# Designing a minibinder for Staphylococcus aureus fibrinogen-binding protein

The target was the fibrinogen-binding protein of Staphylococcus aureus.

Target sequence: SEGYGPREKKPVSINHNIVEYNDGTFKYQSRPKFNSTPKYIKFKHDYNILEFNDGTFEYGARPQFNKPAAKTDATIKKEQKLIQAQNLVREFEKTHTVSAHRKAQKAVNLVSFEYKVKKMVLQERIDNVLKQGLVK

Starting binder sequence: QISRKEIQRALELIEKNLDAMEGNPPPGKVLESIALQILEALKAGDAEAFRYNLRRLRRFLEFIKRN

The two are predicted to dock like this:
Amino acid sequence: SEGYGPREKKPVSINHNIVEYNDGTFKYQSRPKFNSTPKYIKFKHDYNILEFNDGTFEYGARPQFNKPAAKTDATIKKEQKLIQAQNLVREFEKTHTVSAHRKAQKAVNLVSFEYKVKKMVLQERIDNVLKQGLVK
Amino acid sequence: QISRKEIQRALELIEKNLDAMEGNPPPGKVLESIALQILEALKAGDAEAFRYNLRRLRRFLEFIKRN
């Protein structure tokens, strides 16, 4: 893993053509190429996944994983509603009809909040088709 | 200032990878967090935040592919 950054000297900021490196040293540069900070952990996500300020990710030294729980009947029914919404949005994207829109929107409205991000994606897909106009 | 093509590509990327990571909580939860920030930027019309978080998403996907 490359977590916590390599030991190499990396530019971290540029101010008036002066480059500061992650070891605290400075160097003049005739044309600044970037304005960045030293590599550090910006976010520690669940399961010891590290997100660094330069946008890279690494597992920490001891990643922890949860075993998925067995699905209940209620969970299966919620997943079925999600799948139905996905299918109806796909049909709306193919057809652009008023009828397909109504079916897709109704199905998306019934998707459980437990799938908030997926529900939001489906709604954006509907909205994107609406921007193109509908056919009767 | 976010084009319809950019939106469509981002939504496809998010949905495809959320589906692929179903049942895999560590990468799936991180993906959801980044995806939420992309979607919030879309609702706000904030193109800078949209492109920033889309770049985060792409870098995360490269991390998952490598590991």

All structures and outcomes described here were predicted by computation, and none was measured experimentally.

## 1. Leu36Trp and Tyr52Gln

The starting binder served as the first baseline. Its Leu36, in helix 2, rested against target Met120, while Tyr52, in helix 3, hydrogen-bonded to target Lys42. With Leu36Trp and Tyr52Gln, predicted affinity decreased, and the pair was dropped.

The tryptophan spread across target Lys116, Val117 and Met120, but the glutamine scarcely reached Lys42. Either the added bulk or the lost hydrogen bond may have been responsible.

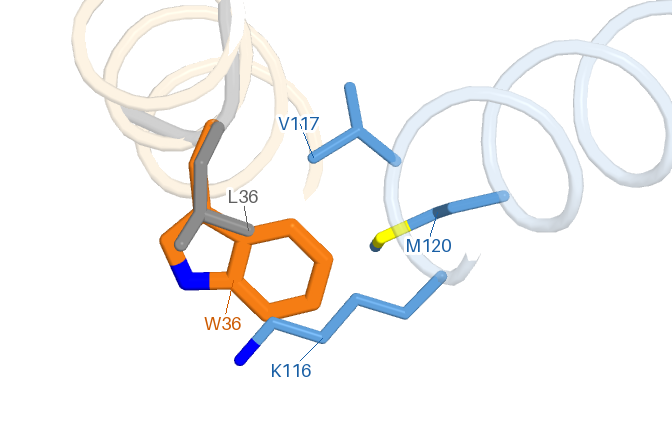
Leu36Trp beside target Lys116, Val117 and Met120, with the old side chain gray, the new one orange and target residues blue. Throughout, dashed lines are the polar contacts of just the one model drawn; some don't hold up in repeat predictions, and the text doesn't count them.

## 2. Phe60Leu

Phe60, in binder helix 3, lay against target Ile49 and Phe57. Carrying Phe60Leu, the binder was predicted to bind less readily, so the baseline stood.

Leucine kept the Phe57 contact but lost Ile49, suggesting that an aromatic ring covered this hydrophobic strand surface better.

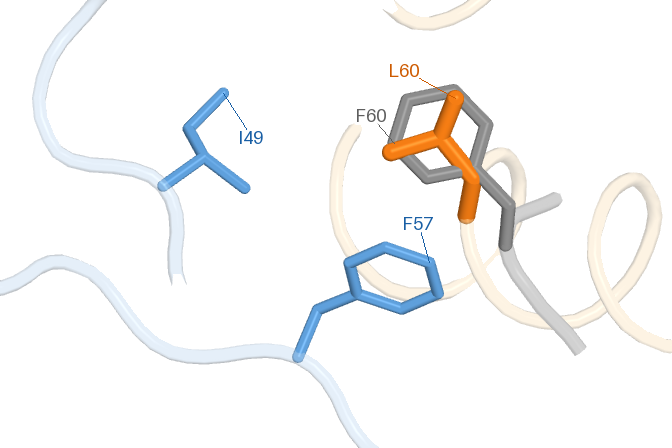
Phe60Leu with target Ile49 and Phe57.

## 3. Arg59Asn

The neighboring binder residue, Arg59, touched target Gly55 and hydrogen-bonded to the backbone of Asp54. Arg59Asn against the baseline was a tie in predicted binding, and arginine stayed.

Asparagine bonded to the Gly55 backbone instead and touched target Phe57. One backbone interaction may have compensated for the other.

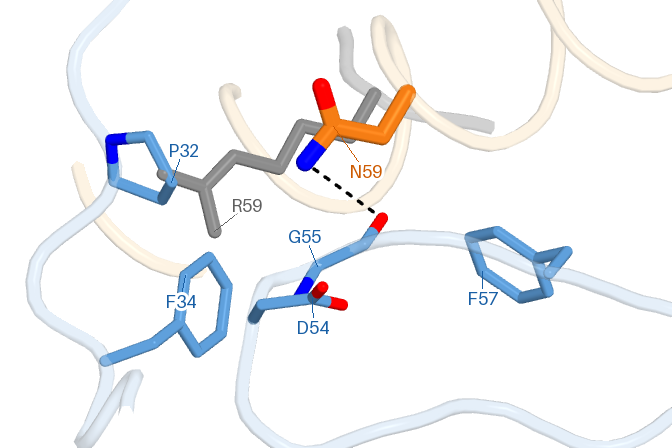
Arg59Asn with target Asp54, Gly55 and Phe57.

## 4. Leu36Tyr

Leu36Tyr replaced the binder leucine that rested on target Met120. Computed affinity fell relative to the baseline, and leucine was retained.

Tyrosine reached target Lys116 as well as Met120, but binder Arg4 and Leu11 lost contacts with the target's helical region. Together with the tryptophan variant, this suggested that a large ring here disturbed the binder's seating.

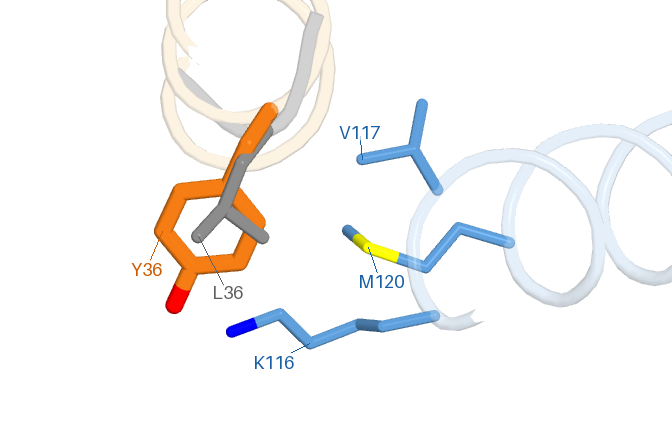
Leu36Tyr with target Lys116, Val117 and Met120.

## 5. Arg4Ser

Arg4, early in binder helix 1, leaned on target Asn128 and Gln132. With Arg4Ser, the binder was expected to bind more readily, and this variant became the baseline.

Serine hydrogen-bonded to Asn128 through both its side chain and its backbone. Binder Ile7 also met Asn128, and Leu39 reached target Glu124. A short polar residue probably allowed a closer approach than the long, flexible arginine.

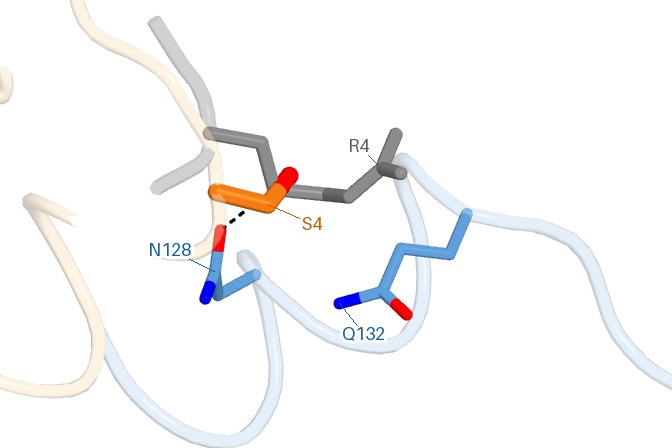
Arg4Ser with target Asn128 and Gln132.

## 6. Leu18Asp, Gly23Trp, Asn24Phe and Val30Asp

Binder Leu18, in helix 1, contacted target Val117 and Lys118, and Val30, in helix 2, contacted target His45 and Ile49. In the intervening loop, Gly23 grazed target Pro68 and Asn24 had no stable partner. Comparing the four mutations with the baseline gave the baseline a large predicted advantage, and all were discarded.

No reliable bound arrangement emerged, so contacts could not explain the loss. Burying charged aspartates or crowding the loop with rings could each have contributed.

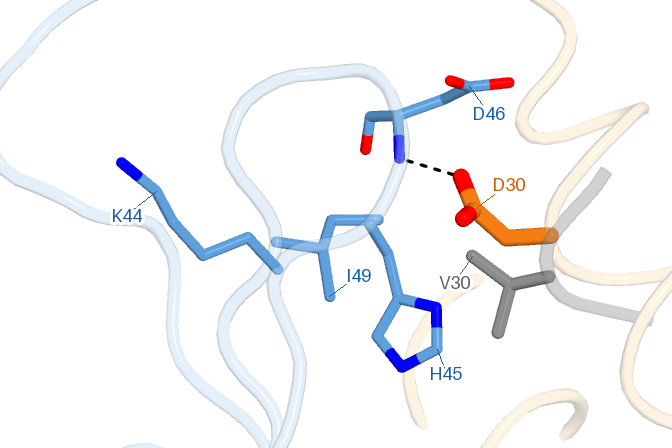
Val30Asp with target Lys44, His45, Asp46 and Ile49.

## 7. Ser4Glu and Ile7Lys

Ser4Glu and Ile7Lys put charges on the helix 1 residues that engaged target Asn128. Modelled affinity decreased, leaving the baseline unchanged.

Glutamate formed a salt bridge with target Lys131, and lysine formed one with target Glu124 while also lying near the like-charged Lys131. These ion pairs apparently did not repay the loss of the Asn128 interactions.

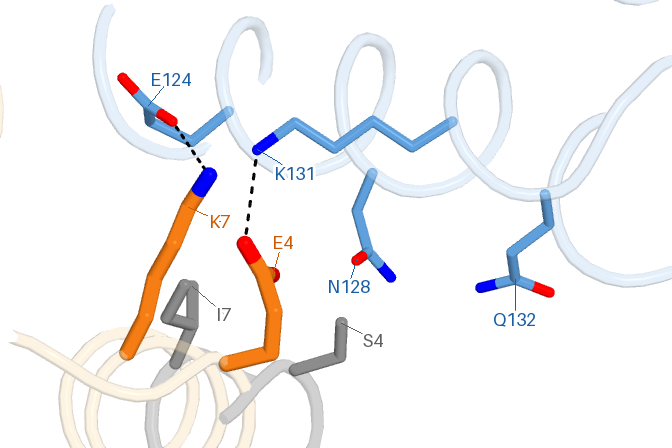
Ile7Lys and Ser4Glu with target Glu124, Asn128, Lys131 and Gln132.

## 8. Pro26Gly, Arg59Asn, Phe63Trp and Ile64Ala

Pro26, in binder helix 2, sat against target Tyr47 and Phe65. In helix 3, Arg59 touched target Gly55, Phe63 covered target Phe57, Glu58 and Tyr59, and Ile64 brushed Tyr59. With all four mutations, the binder was predicted to bind about as before, and none was adopted.

Tryptophan added contact with target Ile49 and a hydrogen bond to the Phe57 backbone, and asparagine bonded to the Gly55 backbone. Glycine gave up most of proline's packing, and alanine had no steady partner. Gains and losses may have cancelled.

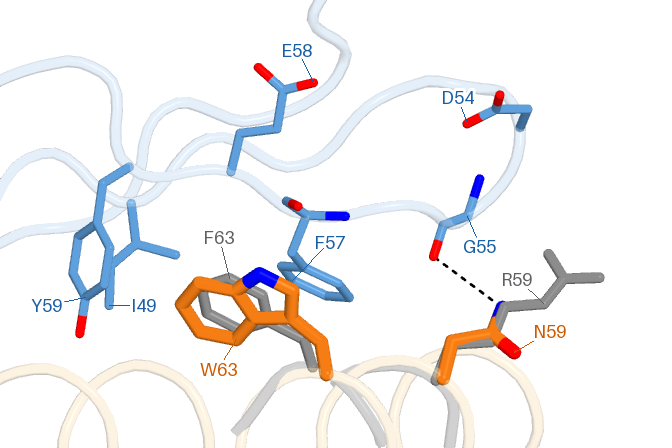
Phe63Trp and Arg59Asn with target Ile49, Gly55, Phe57 and Tyr59.

## 9. Val30Ser and Phe63Trp

Binder Val30 lay on target His45 and Ile49, and Phe63 along target Phe57 to Tyr59. Against the baseline, Val30Ser with Phe63Trp held a slight advantage in predicted binding, and both were carried forward.

Serine kept only His45, which binder Ile34 now also touched. Tryptophan again reached Ile49 and bonded to the Phe57 backbone, as its ring NH allows. It may have covered the surface that valine vacated, but neither mutation was isolated.

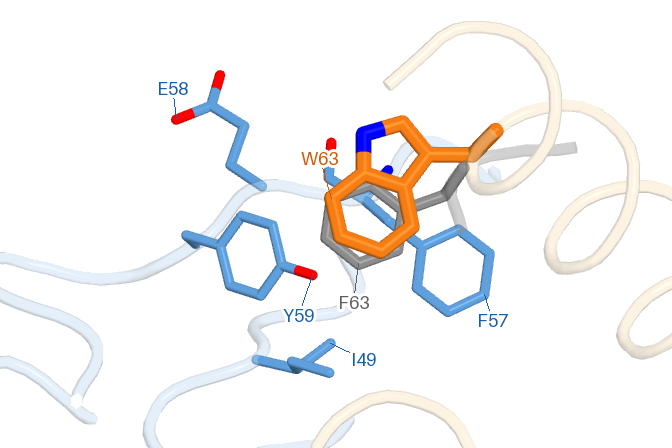
Phe63Trp with target Ile49, Phe57, Glu58 and Tyr59.

## 10. Pro26Gly and Ser30Val

Pro26Gly removed the binder ring that met target Tyr47 and Phe65, while Ser30Val restored valine beside target His45. Predicted affinity probably decreased, and the baseline was kept.

Valine regained target Ile49, but glycine only skimmed the surface, and binder Ile34 lost His45. Either mutation could have accounted for this uncertain decline.

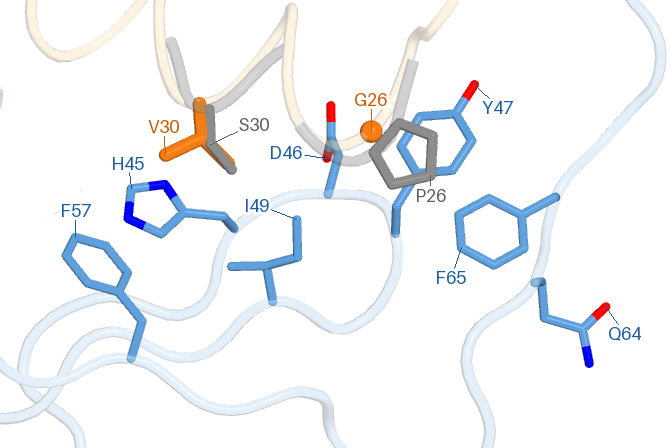
Ser30Val and Pro26Gly with target His45, Tyr47, Ile49 and Phe65.

## 11. Asp19Glu and Trp63Phe

Asp19, in binder helix 1, formed a salt bridge with target Lys118, and Trp63 bonded to the target's Phe57 backbone. Given Asp19Glu and Trp63Phe, the binder was expected to bind less readily, and the variant was set aside.

The longer glutamate hydrogen-bonded to target Gln86 instead of pairing with Lys118. Phenylalanine preserved the packing but could not donate a hydrogen bond. Either lost polar interaction may have mattered in this setting.

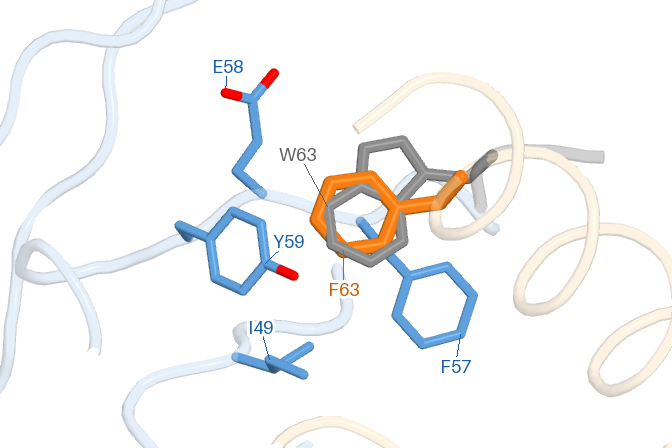
Trp63Phe with target Ile49, Phe57, Glu58 and Tyr59.

## 12. Pro26Gly, Glu48Ser, Arg59Asn and Phe60Leu

Binder Pro26 contacted target Tyr47 and Phe65. In helix 3, Glu48 had no regular partner, Arg59 engaged target Asp54 and Gly55, and Phe60 touched target Phe57. Predicted binding favored the baseline over the four mutations, which were dropped.

Glycine made only glancing contacts, serine remained unengaged, and asparagine lost the bond to the Asp54 backbone. Leucine still touched Phe57, but its earlier cost as a single mutation made it a plausible contributor.

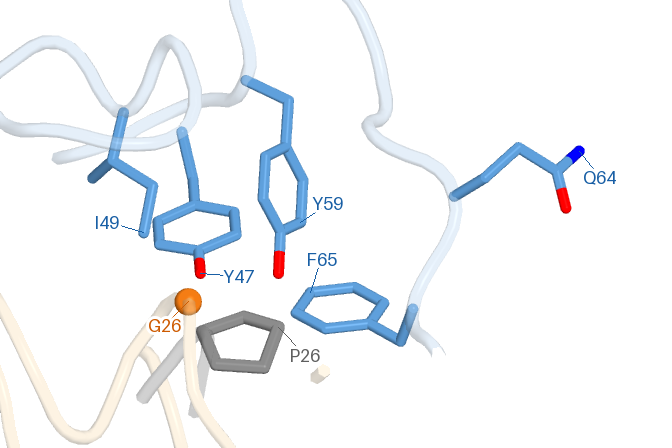
Pro26Gly with target Tyr47, Ile49 and Phe65.

## 13. Pro26Ala, Ser33Lys, Ile34Leu and Arg59Asn

Along binder helix 2, Pro26 met target Tyr47 and Phe65, Ser33 grazed target His45, and Ile34 spanned His45 and Phe57. Binder Arg59 bonded to the target's Asp54 backbone. With the four mutations, computed affinity decreased, and the baseline remained.

Alanine preserved proline's partners, and lysine gained a salt bridge with target Asp46. However, leucine lost Phe57 and asparagine hardly reached the target. Those losses may have outweighed the new ion pair.

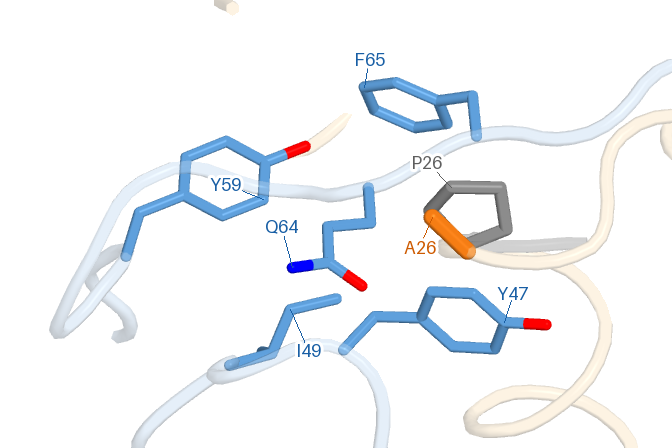
Pro26Ala with target Tyr47, Ile49 and Phe65.

## 14. Glu22Ser and Trp63Tyr

Glu22, in a binder loop, paired with target Lys118 while lying near the like-charged Glu79. Binder Trp63 covered target Ile49 and Phe57 to Tyr59. Bearing Glu22Ser and Trp63Tyr, the binder was predicted to bind less readily, and neither was kept.

Serine shed the possible repulsion, but also the salt bridge. Tyrosine lost Ile49 and bonded to the backbone of Tyr59 rather than Phe57. The cost could have arisen at either site.

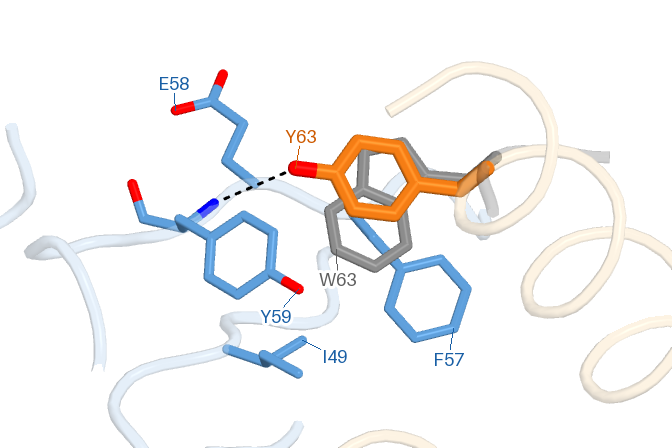
Trp63Tyr with target Ile49, Phe57, Glu58 and Tyr59.

## 15. Glu12Asp, Asp19Glu, Pro26Gly and Trp63Phe

In binder helix 1, Glu12 had no lasting contact and Asp19 paired with target Lys118. Binder Pro26 met target Tyr47 and Phe65, and Trp63 covered target Ile49 and Phe57 to Tyr59. The four mutations gave a slight predicted binding advantage over the baseline and were adopted.

Neither new acid engaged the target steadily, and glycine touched it only lightly. Phenylalanine lost Ile49 and the backbone hydrogen bond, although binder Phe60 regained Ile49. The contacts did not readily explain the gain, especially as Asp19Glu with Trp63Phe had been unfavorable before.

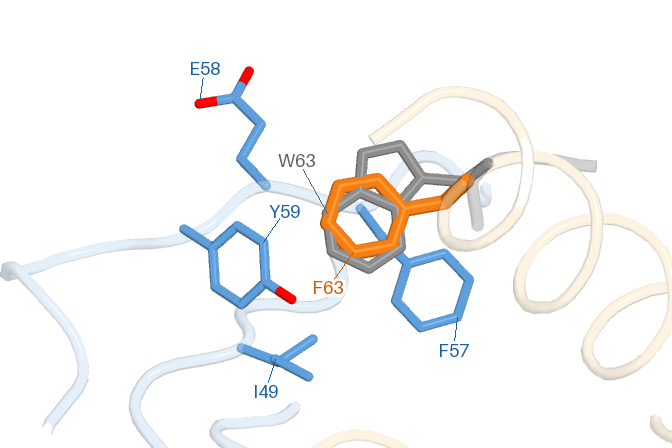
Trp63Phe with target Ile49, Phe57, Glu58 and Tyr59.

## 16. Gly23Tyr and Leu39Trp

Binder loop residue Gly23 brushed target Pro68, while Leu39, in helix 2, nestled against target Met120, Val121 and Glu124. With Gly23Tyr and Leu39Trp, predicted affinity fell far below that of the baseline, which was retained.

The binder could not be placed with confidence. Tryptophan may have overfilled the leucine's site, or the loop may have needed glycine's flexibility.

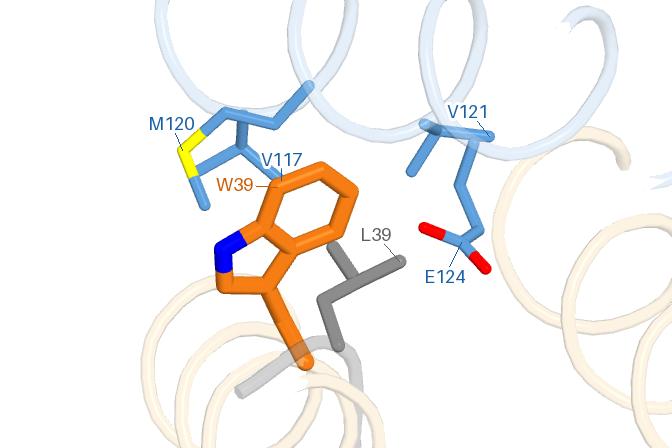
Leu39Trp with target Val117, Met120, Val121 and Glu124.

## The final design and the target's preferences

The best design was variant 15, which differed from the start by Arg4Ser, Glu12Asp, Asp19Glu, Pro26Gly and Val30Ser. Its predicted binding was far better than the starting binder's, and its interface was modelled with moderate confidence.

Final binder sequence: QISSKEIQRALDLIEKNLEAMEGNPGPGKSLESIALQILEALKAGDAEAFRYNLRRLRRFLEFIKRN

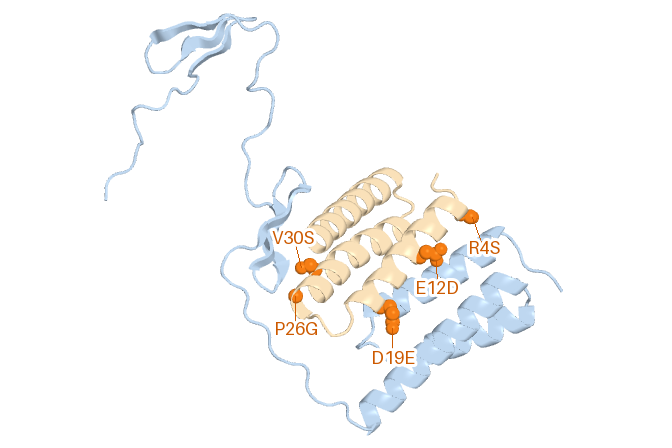
The final complex, with the target pale blue, the binder pale orange and side chains that differ from the start as orange spheres.

Against the target's helices, the predictions favored a small hydrogen-bonding residue at binder position 4, facing target Asn128. Aliphatic side chains at binder positions 11, 14, 18, 36 and 39 covered the surface around target Met120 and Val121, flanked by glutamates at 15 and 22 that paired with target Arg125 and Lys118. Positions 11, 14 and 15 were never varied, so their roles rested on modelled contacts alone.

Against the target's strands, the predictions favored phenylalanine at binder position 60, phenylalanine or tryptophan at 63, and isoleucine at 34, all gathered around target Phe57. Serine was accommodated at 30, and either arginine or asparagine at 59.

The predictions disfavored large rings at binder position 36 and leucine at 60. On the weaker evidence of combined mutations, they also argued against aromatic residues at 23, 24 and 39, aspartate at 18 and 30, and new salt bridges gained at the expense of existing packing or hydrogen bonds.